# An antibody Fv against a Kineococcus N-acetyltransferase

The target was an N-acetyltransferase from Kineococcus: MSTADDLVVTHDEQAHRWEGRLDGEVVALADYVPRGSSIAMVHTEVDPRHENQGLATKVVDAALADVRARGLKVVPACSFVRLHVRRHAEEYADIL

The starting Fv, numbered sequentially along each chain, was: VH: QVQLVQSGAEVKKPGASVKVSCKASGYTLTDLDINWVRQAPGQGLEWMGWIWPERGFTDYAQKVQGRVTMTADTSTSTAYMDLRSLRSDDTAVYYCAREGDEGDSTMMDVWGQGTTVTVSS VL: DIVMTQTPLSLSVTPGQPASISCKSSQSLYIFDNRYSLYWYLQKPGQPPQLLIYEASNRFSGVPDRFSGSGSGTDFTLKISRVEAEDVGIYYCMQNGYSKYTFGQGTKVEIK

In silico complex, binder last:
């Protein structure tokens, strides 16, 4: 039985998204649009079957960590990511 | 009380620019985003873009991309929308609206009174 | 861009009777945890828009309980249980779940 702690987040560069998987099934996603040396995070979605598990936050946190690791900057374009980043602005200052 | 007060009505000729101001009071401008929304006479609401005042990040509607610049002056608590190369179909009431939050929800909760911009030859 | 389609575009209501407005989105507005990025605004004559409902079903502070929102996925409804004269205006649905916010075309509510 999979839990949110088992979420595996991968970057699909061709689809311009991060995908979160439980038992191989995509259950969460964070879409982006490239903007030169930065990327704009434009949409976050979680499969309704996995509600109340914090998967939206987990996939976004993993995506932001990947942005940092790749030396990129982020524009938090969608409302969920924008609120999340604003509330943690000091933590993400290096990629904004 | 939270309030957004916009600059007064403008009459412009095609090809000119207009800069509408939106002064925030009752809260700190850098705490929340500002959206700009316009409404042509007899038409519906059209979102133009938002600005994150603290960082200067923006995103614009495709229809106005390249002609609009949104800025903020945190020292005067004022957001601005600058629309260039005006056309007659830019005639509209322009609103600023802050994007407030409650818990984990966001919403355009406070709106300015609107600024009428008329573009005519 | 996400297209928001309202029906009807105009509504004439006898005072005290119910009214119902439909909003359909071109893509799902589901976010997570039973939350939807769908909003309802009322624009009374000569006024800026005012928020009525946020995230599909939550009444904003100060909004009378005769207003209710419901729906999921791509199909949403605003209901006014008993229309009053002060409810006259244009109602808009709006989404902010994608980077480009979009409004429906509006539904004009009049008293007949």
């Amino acid at each position: 039985m999979s839990t949110a702690d088992d979420l595996v987040v991968t970057h699909d560069e061709q689809a311009h998204r991060w995908e979160g998987r439980l038992d191989g099934e995509v259950v969460a996603l964070a879409d982006y649009v490239p903007r030169g040396s930065s990327i704009a995070m434009v949409h976050t979605e979680v499969d309704p079957r996995h509600e109340n598990q914090g998967l939206a936050t987990k996939v976004v946190d993993a995506a932001l960590a990947d942005v940092r690791a790749r030396g990129l900057k982020v524009v938090p374009a969608c409302s969920f990511v924008r609120l999340h980043v604003r509330r943690h602005a000091e933590e993400y200052a290096d990629i904004l | 009380q939270v309030q957004l007060v916009q600059s007064g009505a403008e009459v412009k000729k095609p090809g000119a620019s207009v800069k509408v101001s939106c002064k925030a009071s009752g809260y700190t401008l850098t705490d929340l985003d500002i959206n700009w929304v316009r409404q042509a006479p007899g038409q519906g609401l059209e979102w133009m873009g938002w600005i994150w005042p603290e960082r200067g990040f923006t995103d614009y509607a495709q229809k106005v991309q390249g002609r609009v610049t949104m800025t903020a002056d945190t020292s005067t608590s004022t957001a601005y929308m600058d629309l260039r190369s005006l056309r007659s179909d830019d005639t509209a009431v322009y609103y600023c609206a802050r994007e407030g939050d409650e818990g984990d929800s966001t919403m355009m909760d406070v709106w300015g009174q609107g600024t009428t911009v008329t573009v005519s030859s | 861009d996400i297209v928001m389609t309202q029906t009807p575009l105009s509504l004439s209501v006898t005072p005290g009777q119910p009214a119902s407005i439909s909003c359909k989105s071109s893509q799902s507005l589901y976010i997570f945890d039973n939350r939807y990025s769908l909003y309802w605004y009322l624009q009374k004559p000569g006024q800026p828009p005012q928020l009525l409902i946020y995230e599909a079903s939550n009444r904003f502070s100060g909004v009378p309980d005769r207003f209710s929102g419901s729906g999921s996925g791509t199909d949403f409804t605003l209901k006014i249980s008993r229309v009053e004269a002060e409810d006259v205006g244009i109602y808009y649905c709006m989404q902010n779940g994608y980077s480009k916010y979009t409004f429906g075309q509006g539904t004009k509510v009049e008293i007949k």

Every structure and every verdict on binding here came from prediction, and none from measurement.

## The heavy-chain loops and CDR-L1

In round 1, the heavy-chain substitution E99Q left predicted binding about where it was. Glu99, in CDR-H3, had formed a salt bridge with target Arg82, whereas the neutral glutamine found no lasting partner. The backbone hydrogen bond from heavy-chain Asp31 to target Arg86 also disappeared. Neither contact seemed essential, and the starting design remained the current lead.

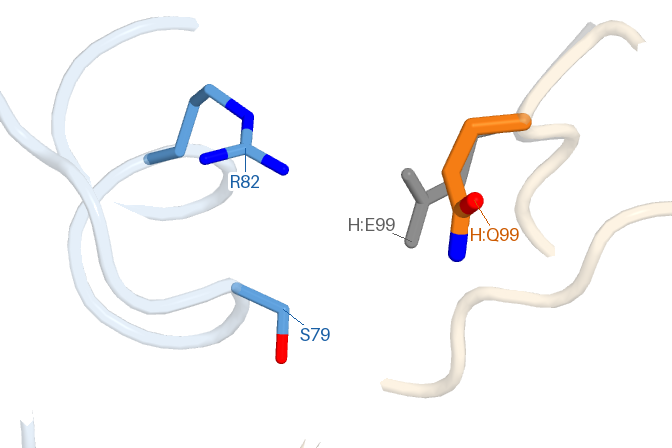
Heavy-chain E99Q, with the old side chain in gray, the new one in orange and target Ser79 and Arg82 in blue. The close-ups each come from a single predicted structure, whose polar contacts are dashed; the text counts only contacts that most of the models share.

Round 2 tried heavy-chain R55Y in CDR-H2, and the modelled interaction hardly changed. Tyrosine lay against target Leu96 as arginine had, and heavy-chain Trp52 gained contact with target Arg82. The Leu96 contact probably relied on nonpolar surface, which both side chains offered.

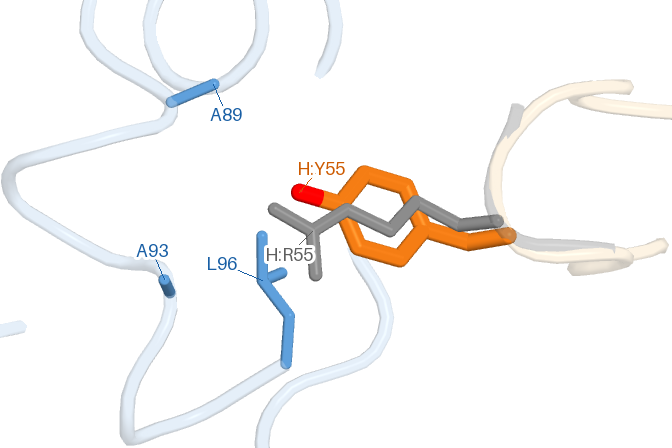
Heavy-chain R55Y beside target Ala89, Ala93 and Leu96.

Heavy-chain L32D and light-chain Y30V, combined in round 3, tied with the current lead by the score. Heavy-chain position 32 only grazed target Arg86 with either residue, though neighbouring Asp31 lost its backbone bond to that arginine. In CDR-L1, Tyr30 had rested on target Pro48 and hydrogen-bonded to target Glu51; the smaller valine met target Glu45 instead.

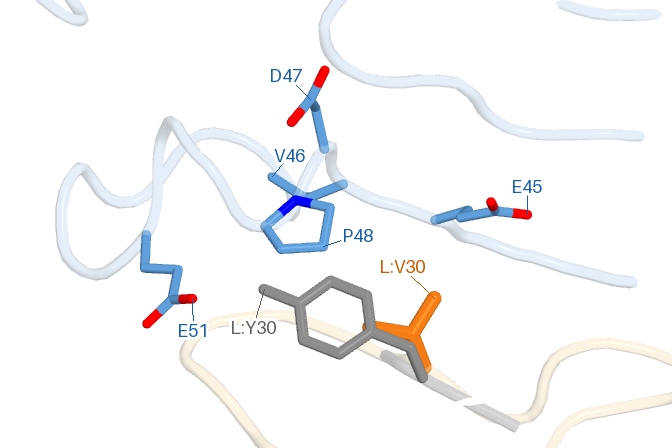
Light-chain Y30V with target Glu45, Pro48 and Glu51.

With light-chain F32M in round 4, the Fv was predicted to bind about as tightly as before. Methionine took over the ring's contacts with target Val46, Ala56 and Phe80, and light-chain Tyr30 also reached Val46. This hydrophobic patch apparently did not require an aromatic partner.

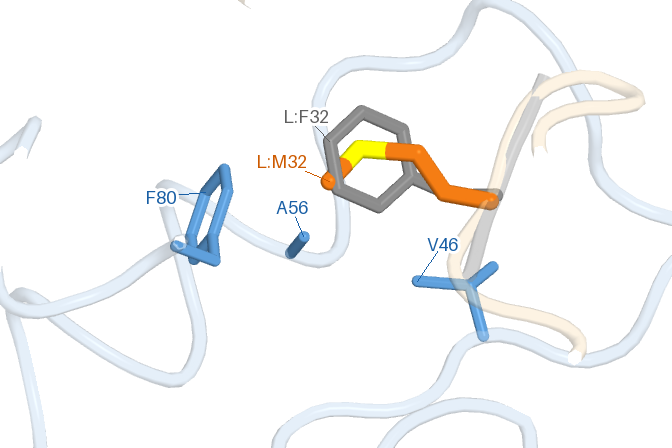
Light-chain F32M among target Val46, Ala56 and Phe80.

Round 5 brought heavy-chain W50L, which had little effect on predicted binding. The CDR-H2 tryptophan had covered target Ala77 and Arg82, and leucine retained only Arg82. Heavy-chain Asp31 again lost its backbone bond to target Arg86. A smaller nonpolar residue seemed adequate here.

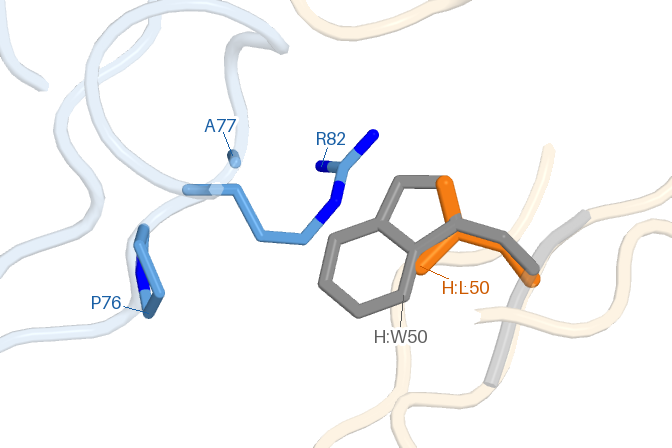
Heavy-chain W50L next to target Pro76, Ala77 and Arg82.

Heavy-chain T106H, in round 6, was predicted to diminish binding. Thr106 of CDR-H3 had sat against Leu83 on a target helix. The bulkier, more rigid histidine may have fitted poorly, but it could not be placed reliably, so the cause remained uncertain.

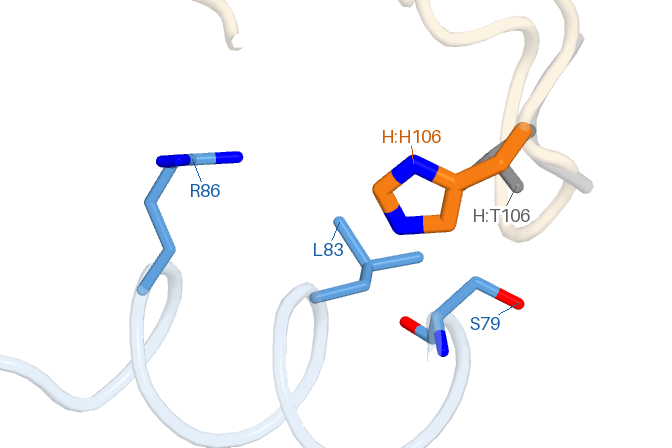
Heavy-chain T106H near target Ser79, Leu83 and Arg86.

Round 7 paired heavy-chain T30E with light-chain F32M, and the modelled interaction held steady. Neither threonine nor glutamate at the CDR-H1 position engaged the target consistently, while methionine once more covered target Val46, Ala56 and Phe80. No substitution had been retained so far.

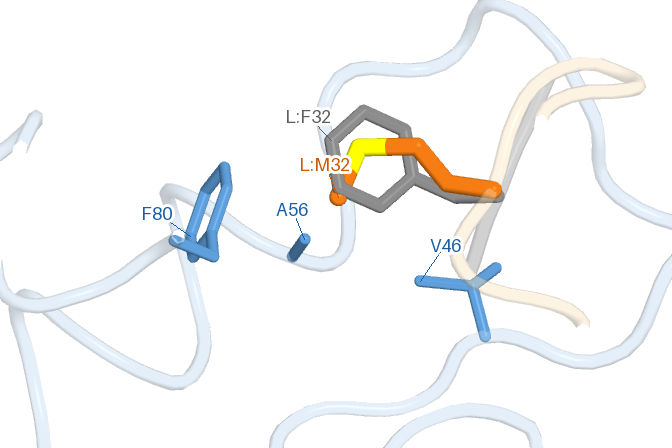
Light-chain F32M facing target Val46, Ala56 and Phe80.

## The light-chain loops along the target strand

In round 8, light-chain Y98N was predicted to boost binding greatly, and this variant became the current lead. Tyr98 of CDR-L3 had leaned on His43 in a target strand, whereas asparagine merely brushed target Val42. The salt bridge between heavy-chain Glu99 and target Arg82 was lost too. These losses did not explain the gain; possibly the smaller residue let the loop settle more comfortably against the strand.

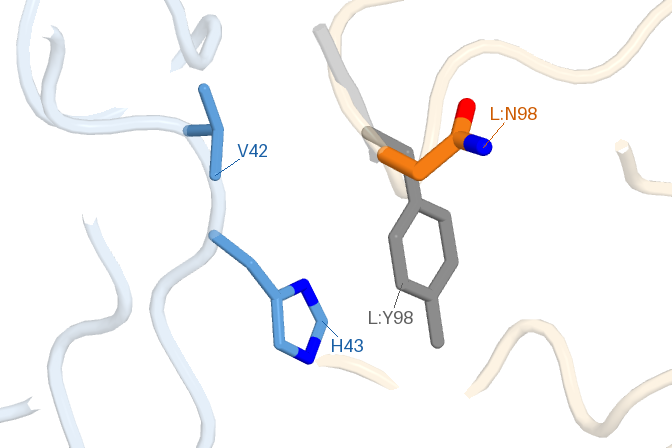
Light-chain Y98N beside target Val42 and His43.

Round 9 introduced light-chain Y30K, and the modelled interaction got weaker. Lysine exchanged the ring's packing against target Pro48 for a salt bridge with target Glu51. Light-chain Asn34 gained a hydrogen bond to that glutamate and light-chain Ser99 met target Cys78, but the main-chain hydrogen bond between light-chain Ile31 and target Val46 broke. Since valine had been tolerated in round 3, albeit in a pair, the disturbed backbone may have mattered more than the missing ring.

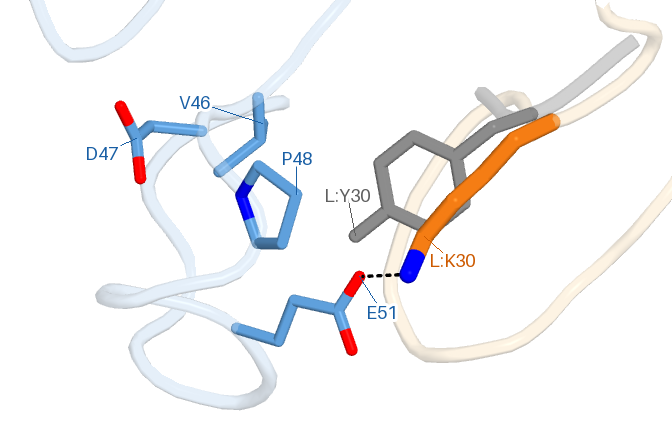
Light-chain Y30K with target Val46, Pro48 and Glu51.

## Around the target helix bearing Arg82

The light-chain Y101F variant of round 10 was inferior by the score. Removing the hydroxyl from this CDR-L3 residue abolished its hydrogen bond to target Arg82 and left only a glancing contact. Heavy-chain Glu99 regained its salt bridge to that arginine, and light-chain Lys100 no longer lay near the like-charged target Arg35. Neither change compensated, suggesting that the hydroxyl was valuable.

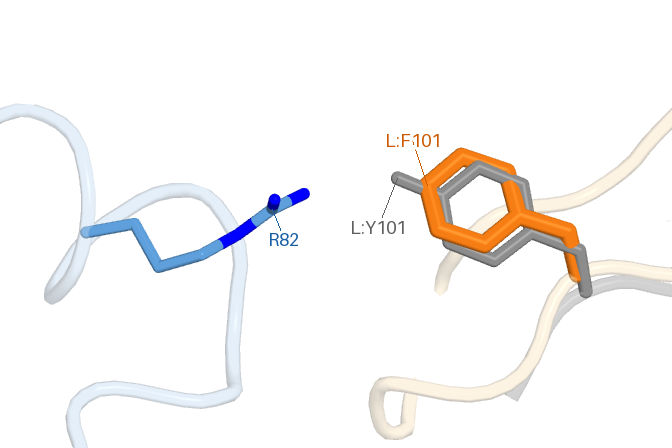
Light-chain Y101F next to target Arg82.

Carrying heavy-chain W50E in round 11, the Fv was predicted to bind more weakly. Glutamate formed a salt bridge with target Arg82 in place of tryptophan's packing against target Ala77 and Arg82. Given the earlier tolerance of leucine, the site probably preferred nonpolar bulk, since an ion pair may not repay the cost of stripping water from a carboxylate.

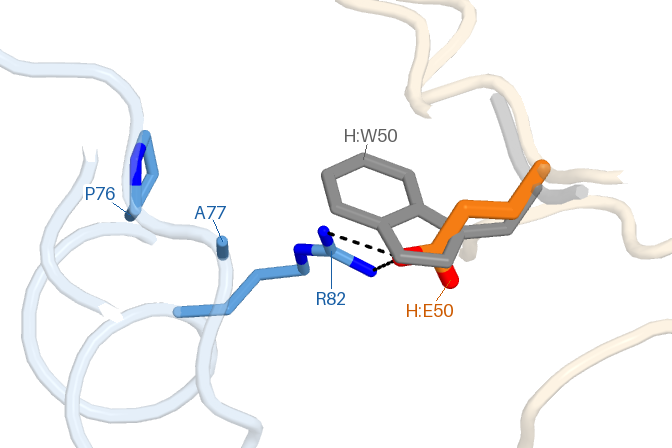
Heavy-chain W50E near target Pro76, Ala77 and Arg82.

Round 12 tested heavy-chain G100F in CDR-H3, which was level with the current lead by the score and was not kept. Neither residue made a persistent target contact. Elsewhere, heavy-chain Trp52 and Glu99 engaged target Arg82, heavy-chain Thr106 left target Leu83, and light-chain Lys100 drew away from target Arg35. These shifts may have cancelled out.

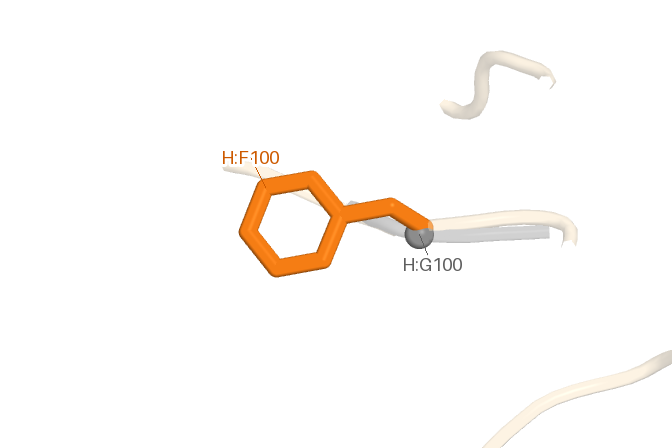
Heavy-chain G100F, with no target residue near enough to be drawn.

Heavy-chain S105F and light-chain S99E came together in round 13, and the modelled interaction became far weaker. In CDR-H3, Ser105 had scarcely reached target Leu83, while phenylalanine lay against target Ser79 and Phe80. In CDR-L3, glutamate loosened the fit that Ser99 had made with target Val42 and Ala77. Heavy-chain Glu99 and Thr106 gained polar contacts with target Arg82, but heavy-chain Asp101 and Asp104 lost their salt bridges to target Arg87, and heavy-chain Trp50 left target Ala77. Either substitution, or both, could have been responsible.

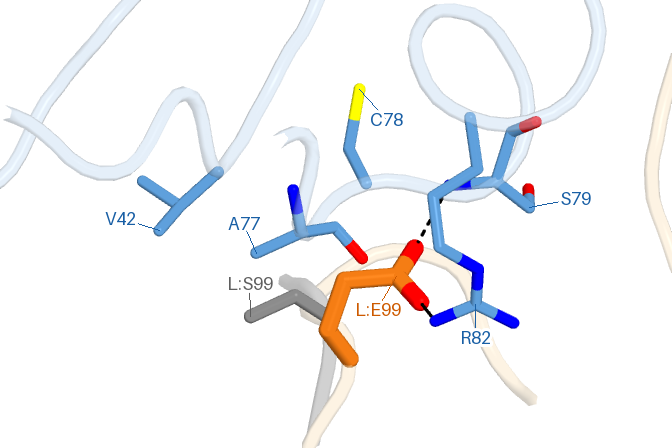
Light-chain S99E among target Val42, Ala77, Cys78, Ser79 and Arg82.

## The target loop at Glu51 and Asn52

Round 14 made the light-chain substitution D33S, which was predicted to diminish binding sharply. The CDR-L1 aspartate had nestled against target Asn52 and hydrogen-bonded to its backbone. Serine only skimmed target Glu51 and Asn52. With no other contacts changing, the loss of aspartate's reach and hydrogen-bond acceptor was the likely cause.

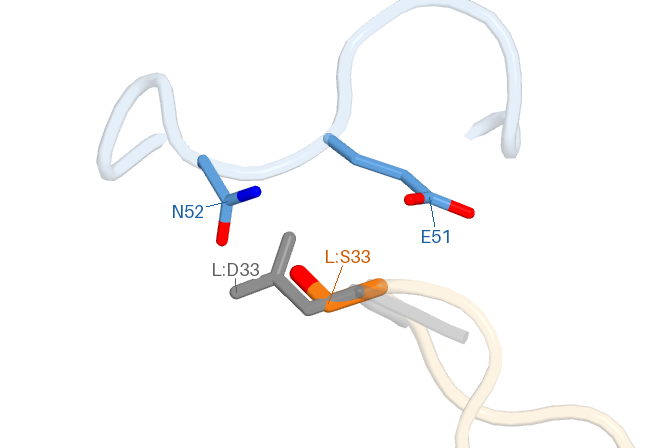
Light-chain D33S beside target Glu51 and Asn52.

## CDR-H2 and the light-chain strand contacts

In round 15, heavy-chain F57M gave an Fv that was predicted to bind more tightly, and it became the current lead. Methionine touched the same target residues as phenylalanine, namely Val75, Pro76 and Leu96, while heavy-chain Trp52 lost contact with Pro76. The contacts offered no clear explanation, although a flexible side chain may have followed this nonpolar surface better than a flat ring.

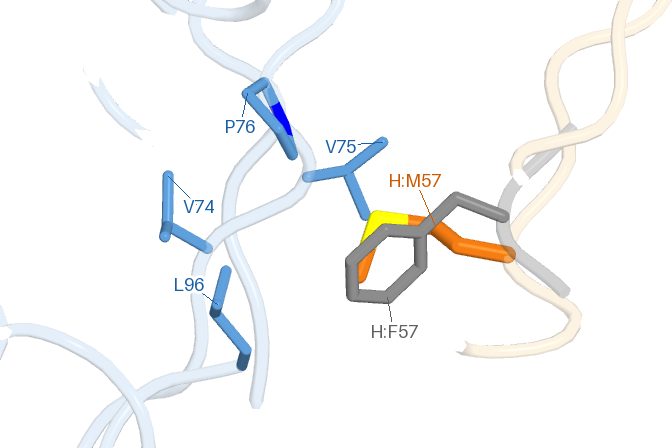
Heavy-chain F57M against target Val75, Pro76 and Leu96.

Light-chain N98Y restored the original tyrosine in round 16 and was inferior by the score. Packing against target His43 returned, as did the salt bridge from heavy-chain Glu99 to target Arg82 and a backbone bond from light-chain Asn96 to target Ser79. Light-chain Ser99 gained a main-chain bond with target Val42 but lost its side-chain bonds to the backbone of target Val42 and Ala77. Light-chain Tyr30 likewise lost its bond to the backbone of target Val46. Asn98 was kept, and its benefit appeared to act through other residues.

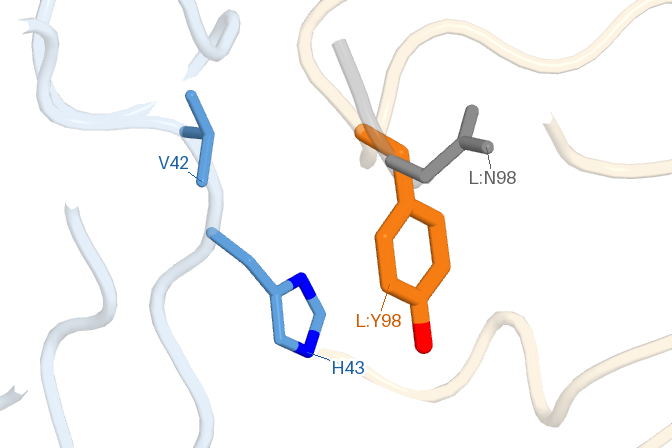
Light-chain N98Y with target Val42 and His43.

Round 17 combined heavy-chain M57I with light-chain I31L, and the modelled interaction got stronger, so both entered the current lead. Isoleucine preserved methionine's contacts with target Val75, Pro76 and Leu96, and leucine preserved the main-chain bond to target Val46. Heavy-chain Trp50 and Trp52 both gained contact with Pro76. Closer packing around that proline was a plausible cause, but neither substitution was tested alone.

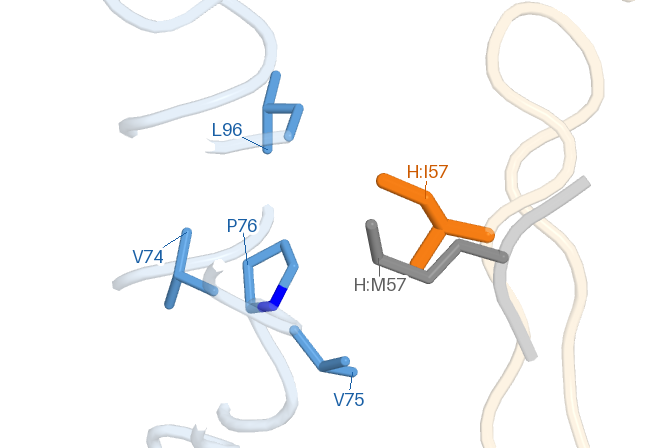
Heavy-chain M57I near target Val75, Pro76 and Leu96.

With heavy-chain W52D in round 18, the Fv was predicted to bind more weakly, and the current lead stood. Tryptophan had spanned target Pro76, Val85, Arg86, Ala89 and Leu96, whereas aspartate held no stable contact. A short, charged side chain presumably could not replace the broad indole on this largely nonpolar surface, even with an arginine nearby.

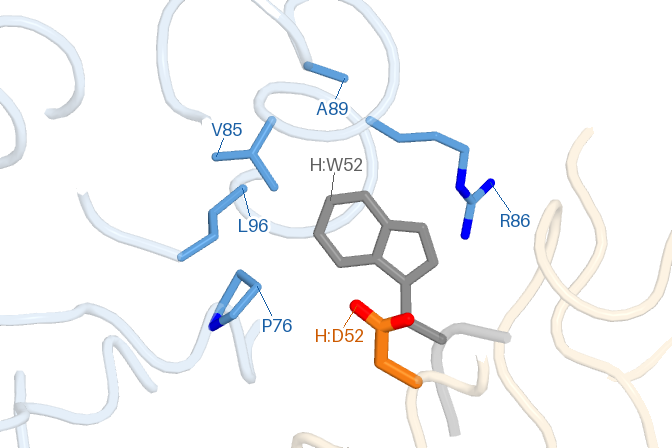
Heavy-chain W52D among target Pro76, Val85, Arg86, Ala89 and Leu96.

## The interface as a whole

The best design came from round 17 and carried heavy-chain F57I with light-chain I31L and Y98N. Its interface was modelled with confidence, and it was predicted to bind far more tightly than the starting Fv.

Its sequence was: VH: QVQLVQSGAEVKKPGASVKVSCKASGYTLTDLDINWVRQAPGQGLEWMGWIWPERGITDYAQKVQGRVTMTADTSTSTAYMDLRSLRSDDTAVYYCAREGDEGDSTMMDVWGQGTTVTVSS VL: DIVMTQTPLSLSVTPGQPASISCKSSQSLYLFDNRYSLYWYLQKPGQPPQLLIYEASNRFSGVPDRFSGSGSGTDFTLKISRVEAEDVGIYYCMQNGNSKYTFGQGTKVEIK

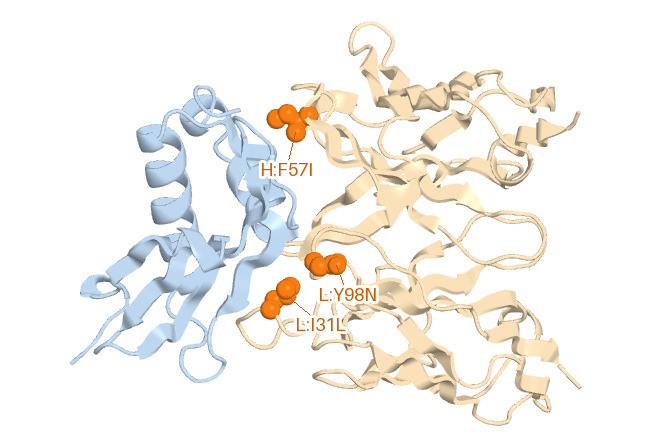
The whole final complex, with the target in pale blue, the binder in pale orange and the side chains that differ from the start as orange spheres.

The predictions favored nonpolar CDR-H2 residues around target Pro76 and Leu96: tryptophan at heavy-chain position 52, methionine or isoleucine at 57, and tryptophan or leucine at 50. Acidic residues faced the target's arginines, with heavy-chain Asp33 at Arg82 and Arg86, Asp101 and Asp104 at Arg87, and Asp59 at Arg35, although none of these aspartates was substituted directly.

On the light-chain side, the predictions favored well-placed hydrogen bonds, notably from Asp33 to the backbone of target Asn52 and from Tyr101 to target Arg82. They preferred asparagine to tyrosine at light-chain position 98, with neighbouring Ser99 bonded to the target backbone. Light-chain position 31 kept its main-chain pairing with target Val46 as either isoleucine or leucine, and position 32 accepted phenylalanine or methionine.

The predictions argued against acidic replacements for heavy-chain Trp50 and Trp52, histidine at heavy-chain position 106, lysine at light-chain position 30, and heavy-chain S105F together with light-chain S99E. An added salt bridge was not enough to improve predicted binding when it came at the expense of close packing or an existing hydrogen bond.